User: What surface does this nanobody (VHH) cover on its target, a DUF4145 domain-containing protein from the Bacillus cereus group?

Target sequence, possibly a single domain: MLKFKEIQINNKGRKNKVKYSYEELLDNFTKDLLNAEPMYIVIKGHLYVEYYMRELLEAVVEKPQYMPNLNFANKVKWLATLDVIDEKTKNALEAINKLRNNYAHELMLKLTLDDIHKFIQKFSREDQEVIKGKVKERGAEEDRQLHYAFILIFARLSGILDFRVQKKSIE

Starting nanobody: QVQLVESGGALVQPGGSLRLSCAASGFTFENAIMRWYRQAPGKEREWVAGMFVIMGYTSYEDSVKGRFTISRDDARNTVYLQMNSLKPEDTAVYYCNVEYKGDYWGQGTQVTVSS

Modelled complex:
């Protein structure tokens, strides 16, 4: 189904959890964000990434119904603690969170190309090469490294979740 | 209409190598999740490897990690499974799968690893 569903709200009353397909989320991410201003990419990208972190935590914990509400930073810590994500992914997620926090609350927020380069430097050398390679492949402007960095992490978390789902389906 | 056609299955000796191909059509290849599964006689179908095409993110089942490599050719909308250091327990029908507005399957290609 191609329609997006409402995101669940946890603190006032339990609603049915909304599940989005990878296809729906990727289509929305790429279609609506490719030409977006960098700050919009950061805000929405952070939400997409956090969605999959929540899904991963719910997939690995024994009794997810008792799990407290966790902010982004605590989700990263728990995924690393449970060995669901590796060190390079943890560092990238921390960089994503810091970028969002540093720039989301400023009245006249503007991400420069230098800000984007500093952000990309927080990724592993291997991941930086993948991001830059994608920008080159698409003939995109250098600031789109920001866009593809978020897509890289989104795709990685989605893949980790898919692997766990596929492994369980054969047991 | 989504179509997946596997090819490349063969009889090979243990320690040998084989490359499977999955030619795909009927969907936006870049936005797809492409997967390989296998089904050994008398067993349930099991996931082997996957690729999120957009960024080339790959993942592998533990028993094949380091031996199998999933790759793609975007110009031909084709996904490959390079299988090295083959073992008798790799004997199975191998299926290509795509997740794009639903799950779609090819008809499979037989891989037999036997001395």
């Amino acid at each position: 189904m191609l329609k997006f569903k409402e995101i669940q709200i946890n603190n006032k009353g339990r609603k049915n959890k909304v599940k989005y397909s990878y296809e729906e989320l990727l289509d929305n991410f790429t279609k609506d964000l490719l030409n977006a201003e960098p700050m919009y990419i950061v805000i929405k990208g952070h939400l997409y990434v956090e969605y999959y972190m929540r899904e991963l935590l719910e997939a690995v914990v024994e009794k997810p119904q008792y799990m407290p509400n966790l902010n982004f930073a605590n989700k990263v810590k728990w995924l690393a603690t449970l060995d669901v994500i590796d060190e390079k992914t943890k560092n990238a997620l921390e960089a994503i969170n810091k970028l969002r926090n540093n720039y989301a609350h400023e009245l006249m927020l503007k991400l420069t190309l230098d800000d984007i380069h500093k952000f990309i430097q927080k990724f592993s050398r291997e991941d930086q090469e993948v991001i830059k390679g994608k920008v080159k492949e698409r003939g995109a402007e250098e600031d789109r490294q920001l866009h593809y960095a978020f897509i890289l992490i989104f795709a990685r978390l989605s893949g980790i979740l898919d692997f766990r789902v596929q492994k369980k389906s054969i047991e | 209409q989504v179509q997946l056609v596997e090819s490349g299955g063969a009889l090979v000796q243990p320690g040998g190598s084989l490359r499977l191909s999955c030619a795909a059509s009927g969907f936006t290849f870049e936005n797809a999740i492409m997967r390989w599964y296998r089904q050994a006689p008398g067993k349930e179908r099991e996931w082997v490897a996957g690729m999120f095409v957009i960024m080339g993110y790959t993942s592998y089942e533990d028993s094949v990690k380091g031996r199998f490599t999933i790759s793609r050719d975007d110009a031909r909308n084709t996904v490959y499974l390079q299988m090295n250091s083959l073992k008798p327990e790799d004997t199975a029908v191998y299926y290509c799968n795509v997740e794009y507005k639903g799950d779609y399957w090819g008809q499979g290609t037989q891989v037999t690893v036997s001395s």

Model: It covers a largely helical surface, where the target's Y22, L26, I151, L152 and F163 lie among charged residues such as E23, K134, D162 and K167. Numbering is sequential along each chain, without an antibody scheme. All structures and binding outcomes here come from computation, not experiment.

User: The first step is F52L, in the binder's CDR2. What happens?

Model: F52L is predicted to boost binding and becomes the current lead. Leucine keeps the phenylalanine's contacts with target Y22, S158 and G159, trading D162 for A155 and F163. A smaller side chain may fit more easily against this helix, even though binder D62 loses its salt bridge to target K167.

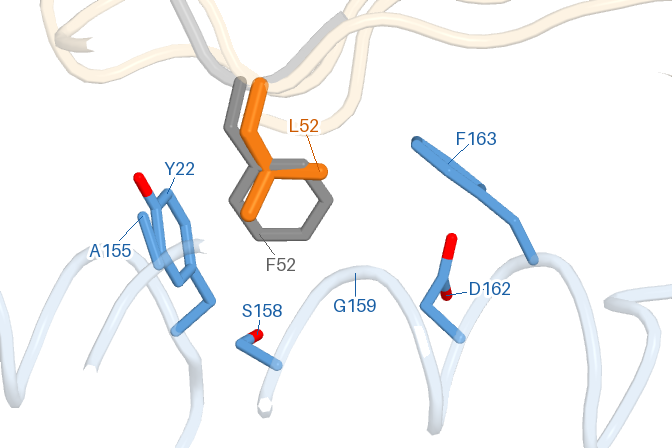
F52L beside target Y22, A155, S158 and G159, with the old side chain gray, the new one orange and target residues blue. Dashes in these pictures mark polar contacts in a single prediction; the text follows the consensus of the predictions, so the two can differ.

User: What about R35M in CDR1?

Model: Predicted binding is far weaker, so R35 stays. The arginine forms a salt bridge with target D162, whereas methionine only rests against F163. Binder K101 also loses its backbone hydrogen bond to target E23. Hydrophobic contact seems a poor substitute for the charge pair.

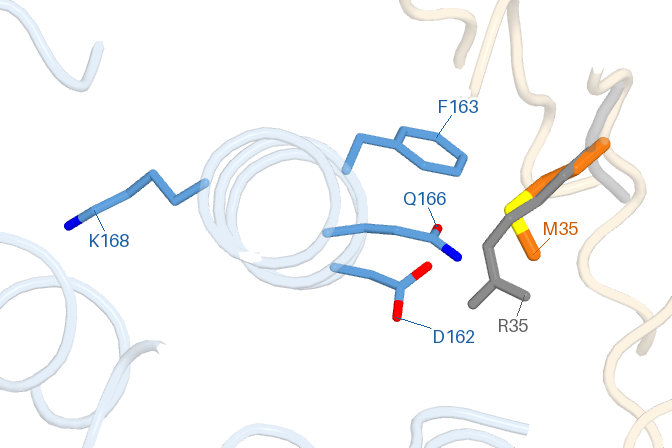
R35M with target D162, F163 and Q166.

User: And R35A+I54T, spanning CDR1 and CDR2?

Model: The pair is predicted to diminish binding sharply and is dropped. No reliable bound arrangement emerges, so the new contacts are unknown. Alanine cannot make the bridge to target D162, and threonine puts a polar group where I54 meets target L26 and I151. Either could contribute.

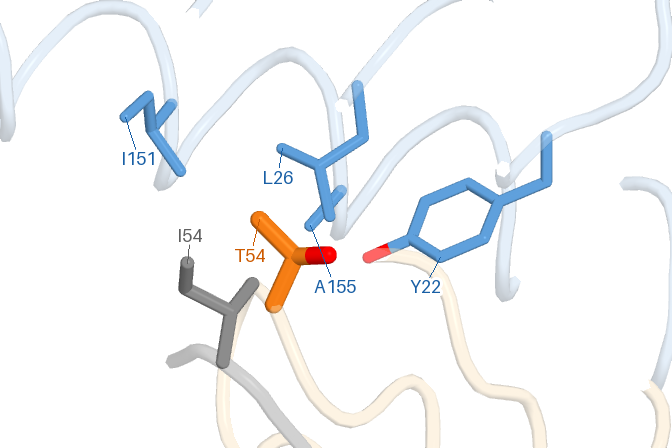
I54T, overlaid on the earlier design's pose, near target L26 and I151.

User: How does S59R in CDR2 fare?

Model: It gives weaker predicted binding and is set aside. Like serine, arginine touches target F163, but it finds no charged partner. The binder shifts, and its Y57 gives up target G159 and F163 for A155, which may explain the loss.

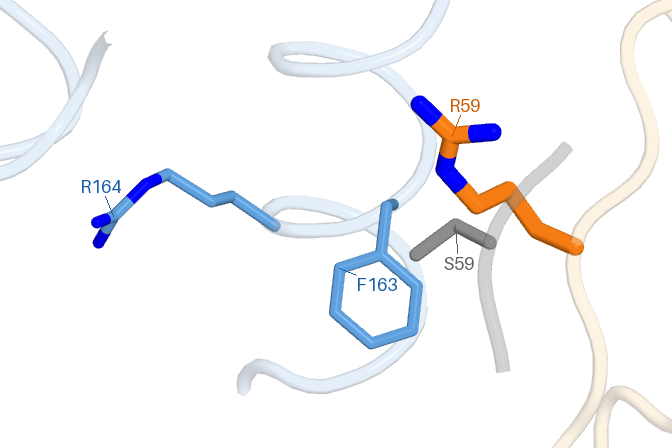
S59R near target F163 and R164.

User: What does I54V+Y100K do, in CDR2 and CDR3?

Model: Predicted binding is about the same, and the current lead stands. Valine preserves the contacts with target L26 and I151 and the backbone hydrogen bond to K134. Lysine adds a salt bridge to target E23, which tyrosine only leans on, but neighboring K101 loses its hold on E23. These effects may cancel.

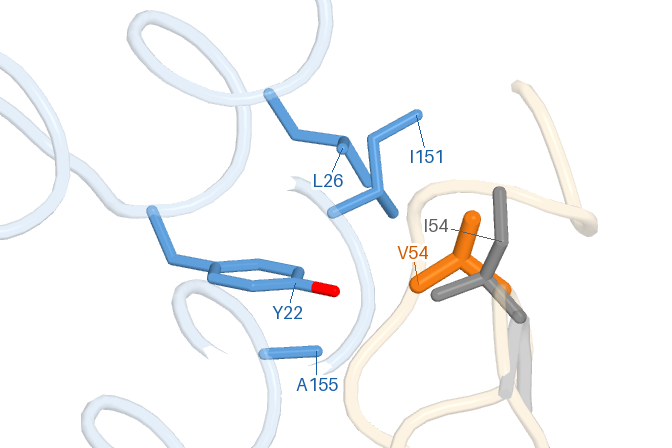
I54V with target Y22, L26, I151 and A155.

User: Suppose Y100K comes with S59H instead.

Model: Predicted binding is stronger, making S59H+Y100K the current lead. Histidine extends serine's contact with target F163 to G159 and D162, hydrogen bonding to the latter. K100 lies against target E23 without a salt bridge. As the binder shifts, its framework W47 and E61 reach target I170, and D62 regains K167. The histidine looks useful, but neither change is tested alone.

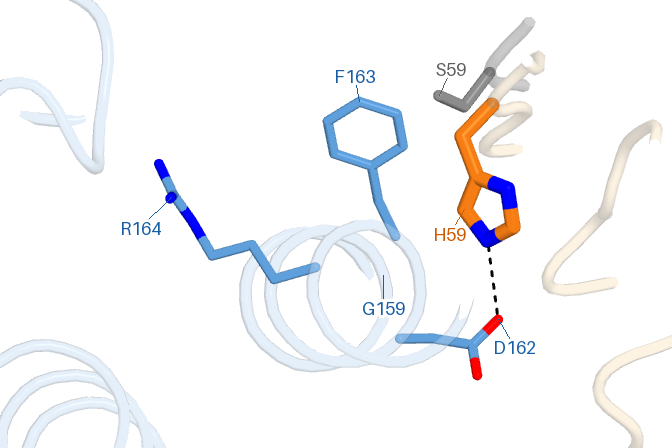
S59H beside target G159, D162 and F163.

User: What comes of I33S+M55V, in CDR1 and CDR2?

Model: Together they are predicted to diminish binding, so neither is kept. Serine retains target Y22 but loses D162. M55 spans target K134, I151, L152 and A155, while valine reaches only L152. The binder also moves, breaking the R35 bridge to target D162 and the Y37 hydrogen bond to Q166. Shorter side chains probably leave too little to hold it in place.

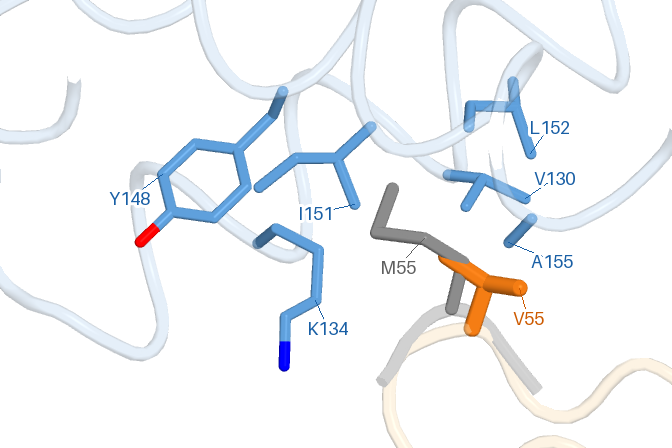
M55V among target K134, I151, L152 and A155.

User: And L52V, back in CDR2?

Model: This change is predicted to boost binding and joins the current lead. Valine keeps target Y22 and A155 while releasing S158 and G159, and binder K100 gains a salt bridge to target E23. With phenylalanine, leucine and valine ranking in rising order, this spot appears to prefer a compact hydrophobic group.

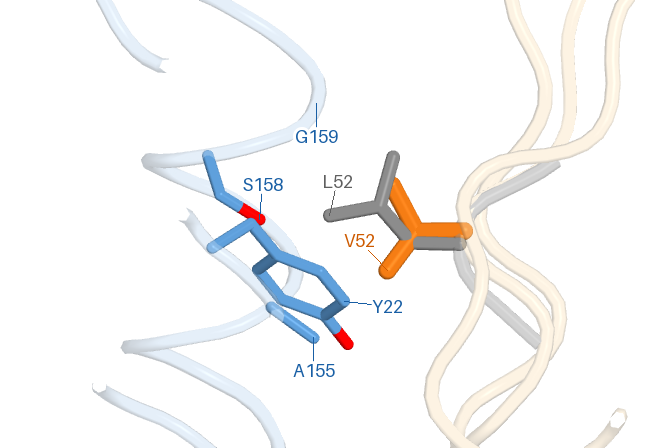
L52V with target Y22, A155, S158 and G159.

User: How about Y57I+H59R, both in CDR2?

Model: Predicted binding comes out weaker, and the current lead is unchanged. Isoleucine keeps target R156 and exchanges G159 for L152 and A155. Arginine retains only F163, losing histidine's contact with G159 and hydrogen bond to D162. That echoes S59R, although the isoleucine may share the responsibility.

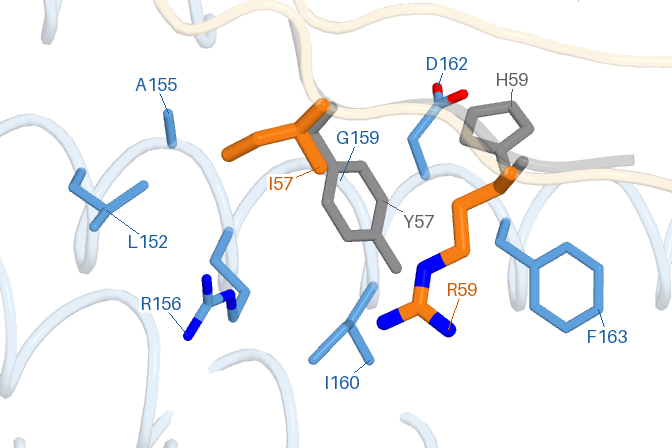
Y57I+H59R along target L152, A155, R156, G159, D162 and F163.

User: What is the result of M55W+H59M in the same loop?

Model: Far weaker predicted binding rules the pair out. Tryptophan touches target L152 and R156 but abandons K134, I151 and A155, perhaps because its rigid ring cannot follow methionine's path. At 59, methionine keeps only F163 and cannot replace the hydrogen bond to D162.

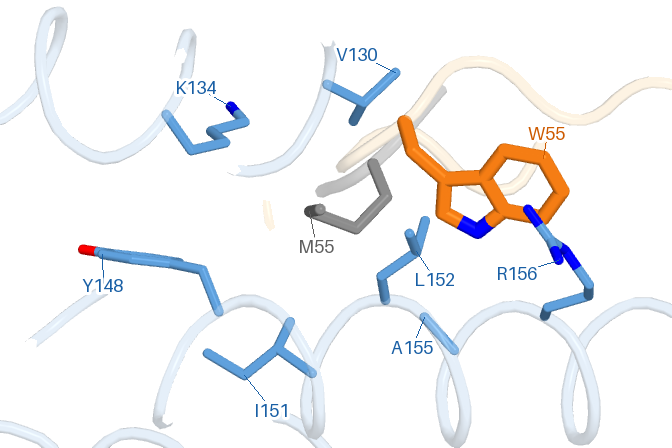
M55W near target K134, I151, L152, A155 and R156.

User: And V52Q+E99K, in CDR2 and CDR3?

Model: This step is predicted to diminish binding and is not carried forward. Glutamine keeps target Y22, reaches G159 and hydrogen bonds to S158, but loses A155. E99 only grazes target K3, and lysine makes no consistent contact. Binder W47 also leaves target K167 and I170. The new hydrogen bond may not repay the cost of burying a polar group, though E99K could matter too.

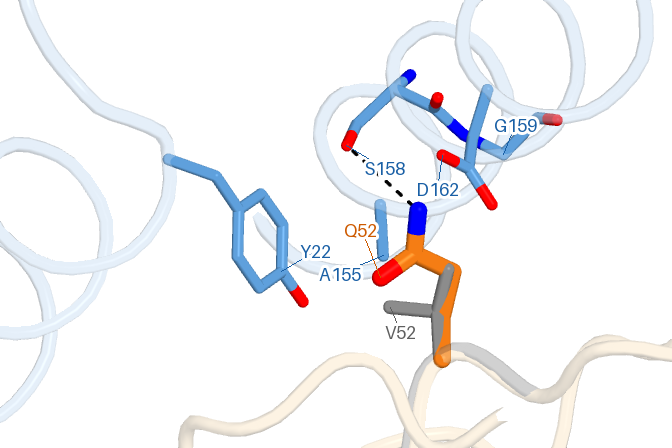
V52Q beside target Y22, A155, S158 and G159.

User: What does A32V do in CDR1?

Model: It leaves predicted binding essentially unchanged, so A32 remains. Alanine brushes target Y22, and valine brushes both Y22 and E23. The position seems too peripheral for the added bulk to count.

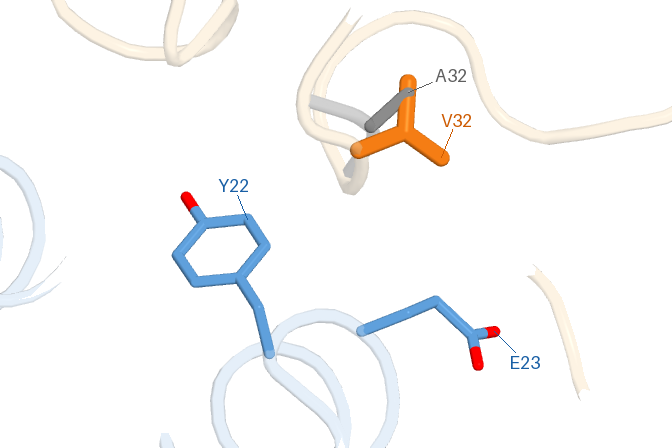
A32V near target Y22 and E23.

User: And its neighbor, I33N?

Model: Predicted binding is weaker, and I33 is retained. Isoleucine sits against target Y22 and D162. Asparagine keeps Y22 and hydrogen bonds to D162, but binder H59 loses its own bond to that aspartate, and W47 loses target K167 and I170. The change apparently swaps one hydrogen bond for another while sacrificing hydrophobic surface.

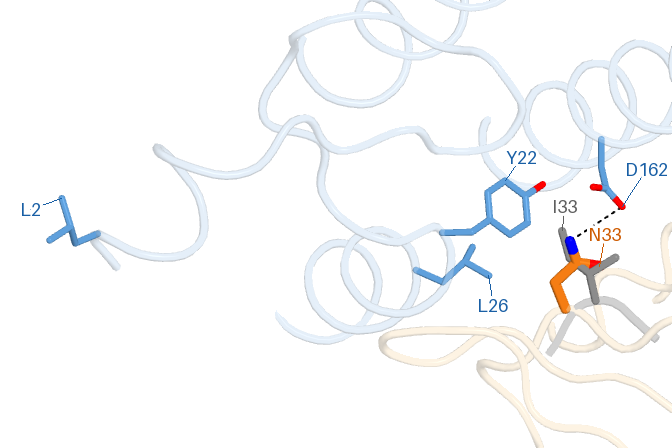
I33N with target Y22, L26 and D162.

User: How does R35I+Y57T turn out, in CDR1 and CDR2?

Model: It is predicted to diminish binding greatly and is discarded. Isoleucine replaces the D162 salt bridge and Q166 contact with packing on target F163 and K168. Threonine only skims target L152, A155 and R156, where tyrosine rests on R156 and G159. The binder shifts, and its Y37 loses the hydrogen bond to Q166. As with R35M, the missing charge is a likely cause.

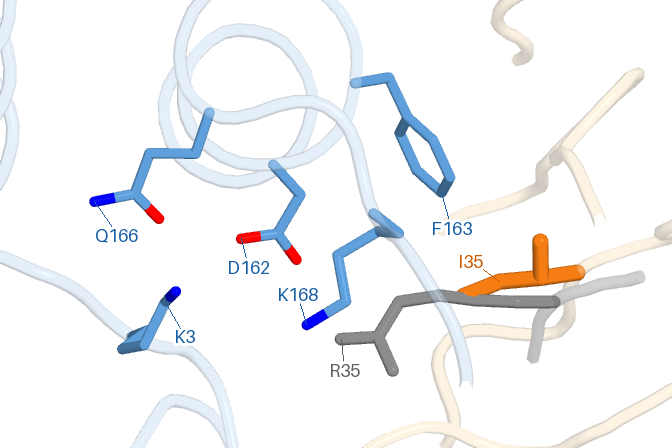
R35I near target D162, F163, Q166 and K168.

User: What about Y57F+E99Q, in CDR2 and CDR3?

Model: The pair gives stronger predicted binding and becomes the current lead. Phenylalanine keeps target R156 and trades G159 for L152 and A155, a plausible home for a ring without a hydroxyl. Glutamine grazes target E23 instead of K3, and removing a negative charge near that glutamate may help. Binder W47 loses target K167 and I170. The two changes cannot be credited separately.

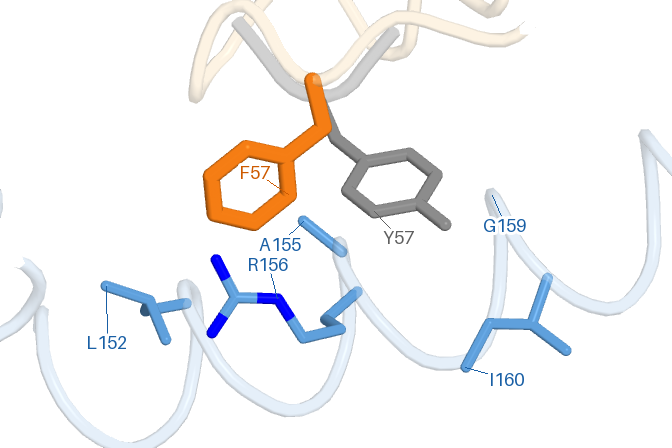
Y57F against target L152, A155, R156 and G159.

User: Which design is best overall?

Model: The current lead, which carries F52V+Y57F+S59H+E99Q+Y100K relative to the start. Its predicted binding is far stronger, and its interface is modelled with confidence.

Final nanobody: QVQLVESGGALVQPGGSLRLSCAASGFTFENAIMRWYRQAPGKEREWVAGMVVIMGFTHYEDSVKGRFTISRDDARNTVYLQMNSLKPEDTAVYYCNVQKKGDYWGQGTQVTVSS

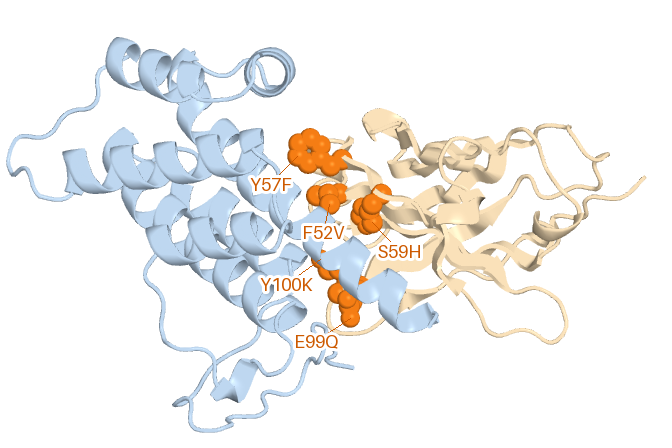
The final complex, with the target pale blue, the binder pale orange and side chains that differ from the start as orange spheres.

User: So what does this target want from a binder?

Model: The predictions favor polar partners for target D162 beside a well-fitted hydrophobic patch. Binder R35 supplies the salt bridge, and every design lacking it has far weaker predicted binding. H59 adds a hydrogen bond that arginine and methionine do not make.

Against target Y22, they favor isoleucine at binder position 33 and compact valine at 52. Across target L26, I151, L152 and A155, they favor isoleucine or perhaps valine at 54, flexible methionine at 55 and phenylalanine at 57, though the evidence there comes from paired changes. Binder Q99 and K100 plausibly suit the acidic E23, while position 32 seems to matter little. Binder E30, N31, Y37 and D62 make polar links to target R138, D27, Q166 and K167, respectively, but are never varied.

The predictions argue against removing R35, placing polar side chains at 33 or 52, shortening or enlarging M55, and accepting a new contact that displaces an existing bond to D162.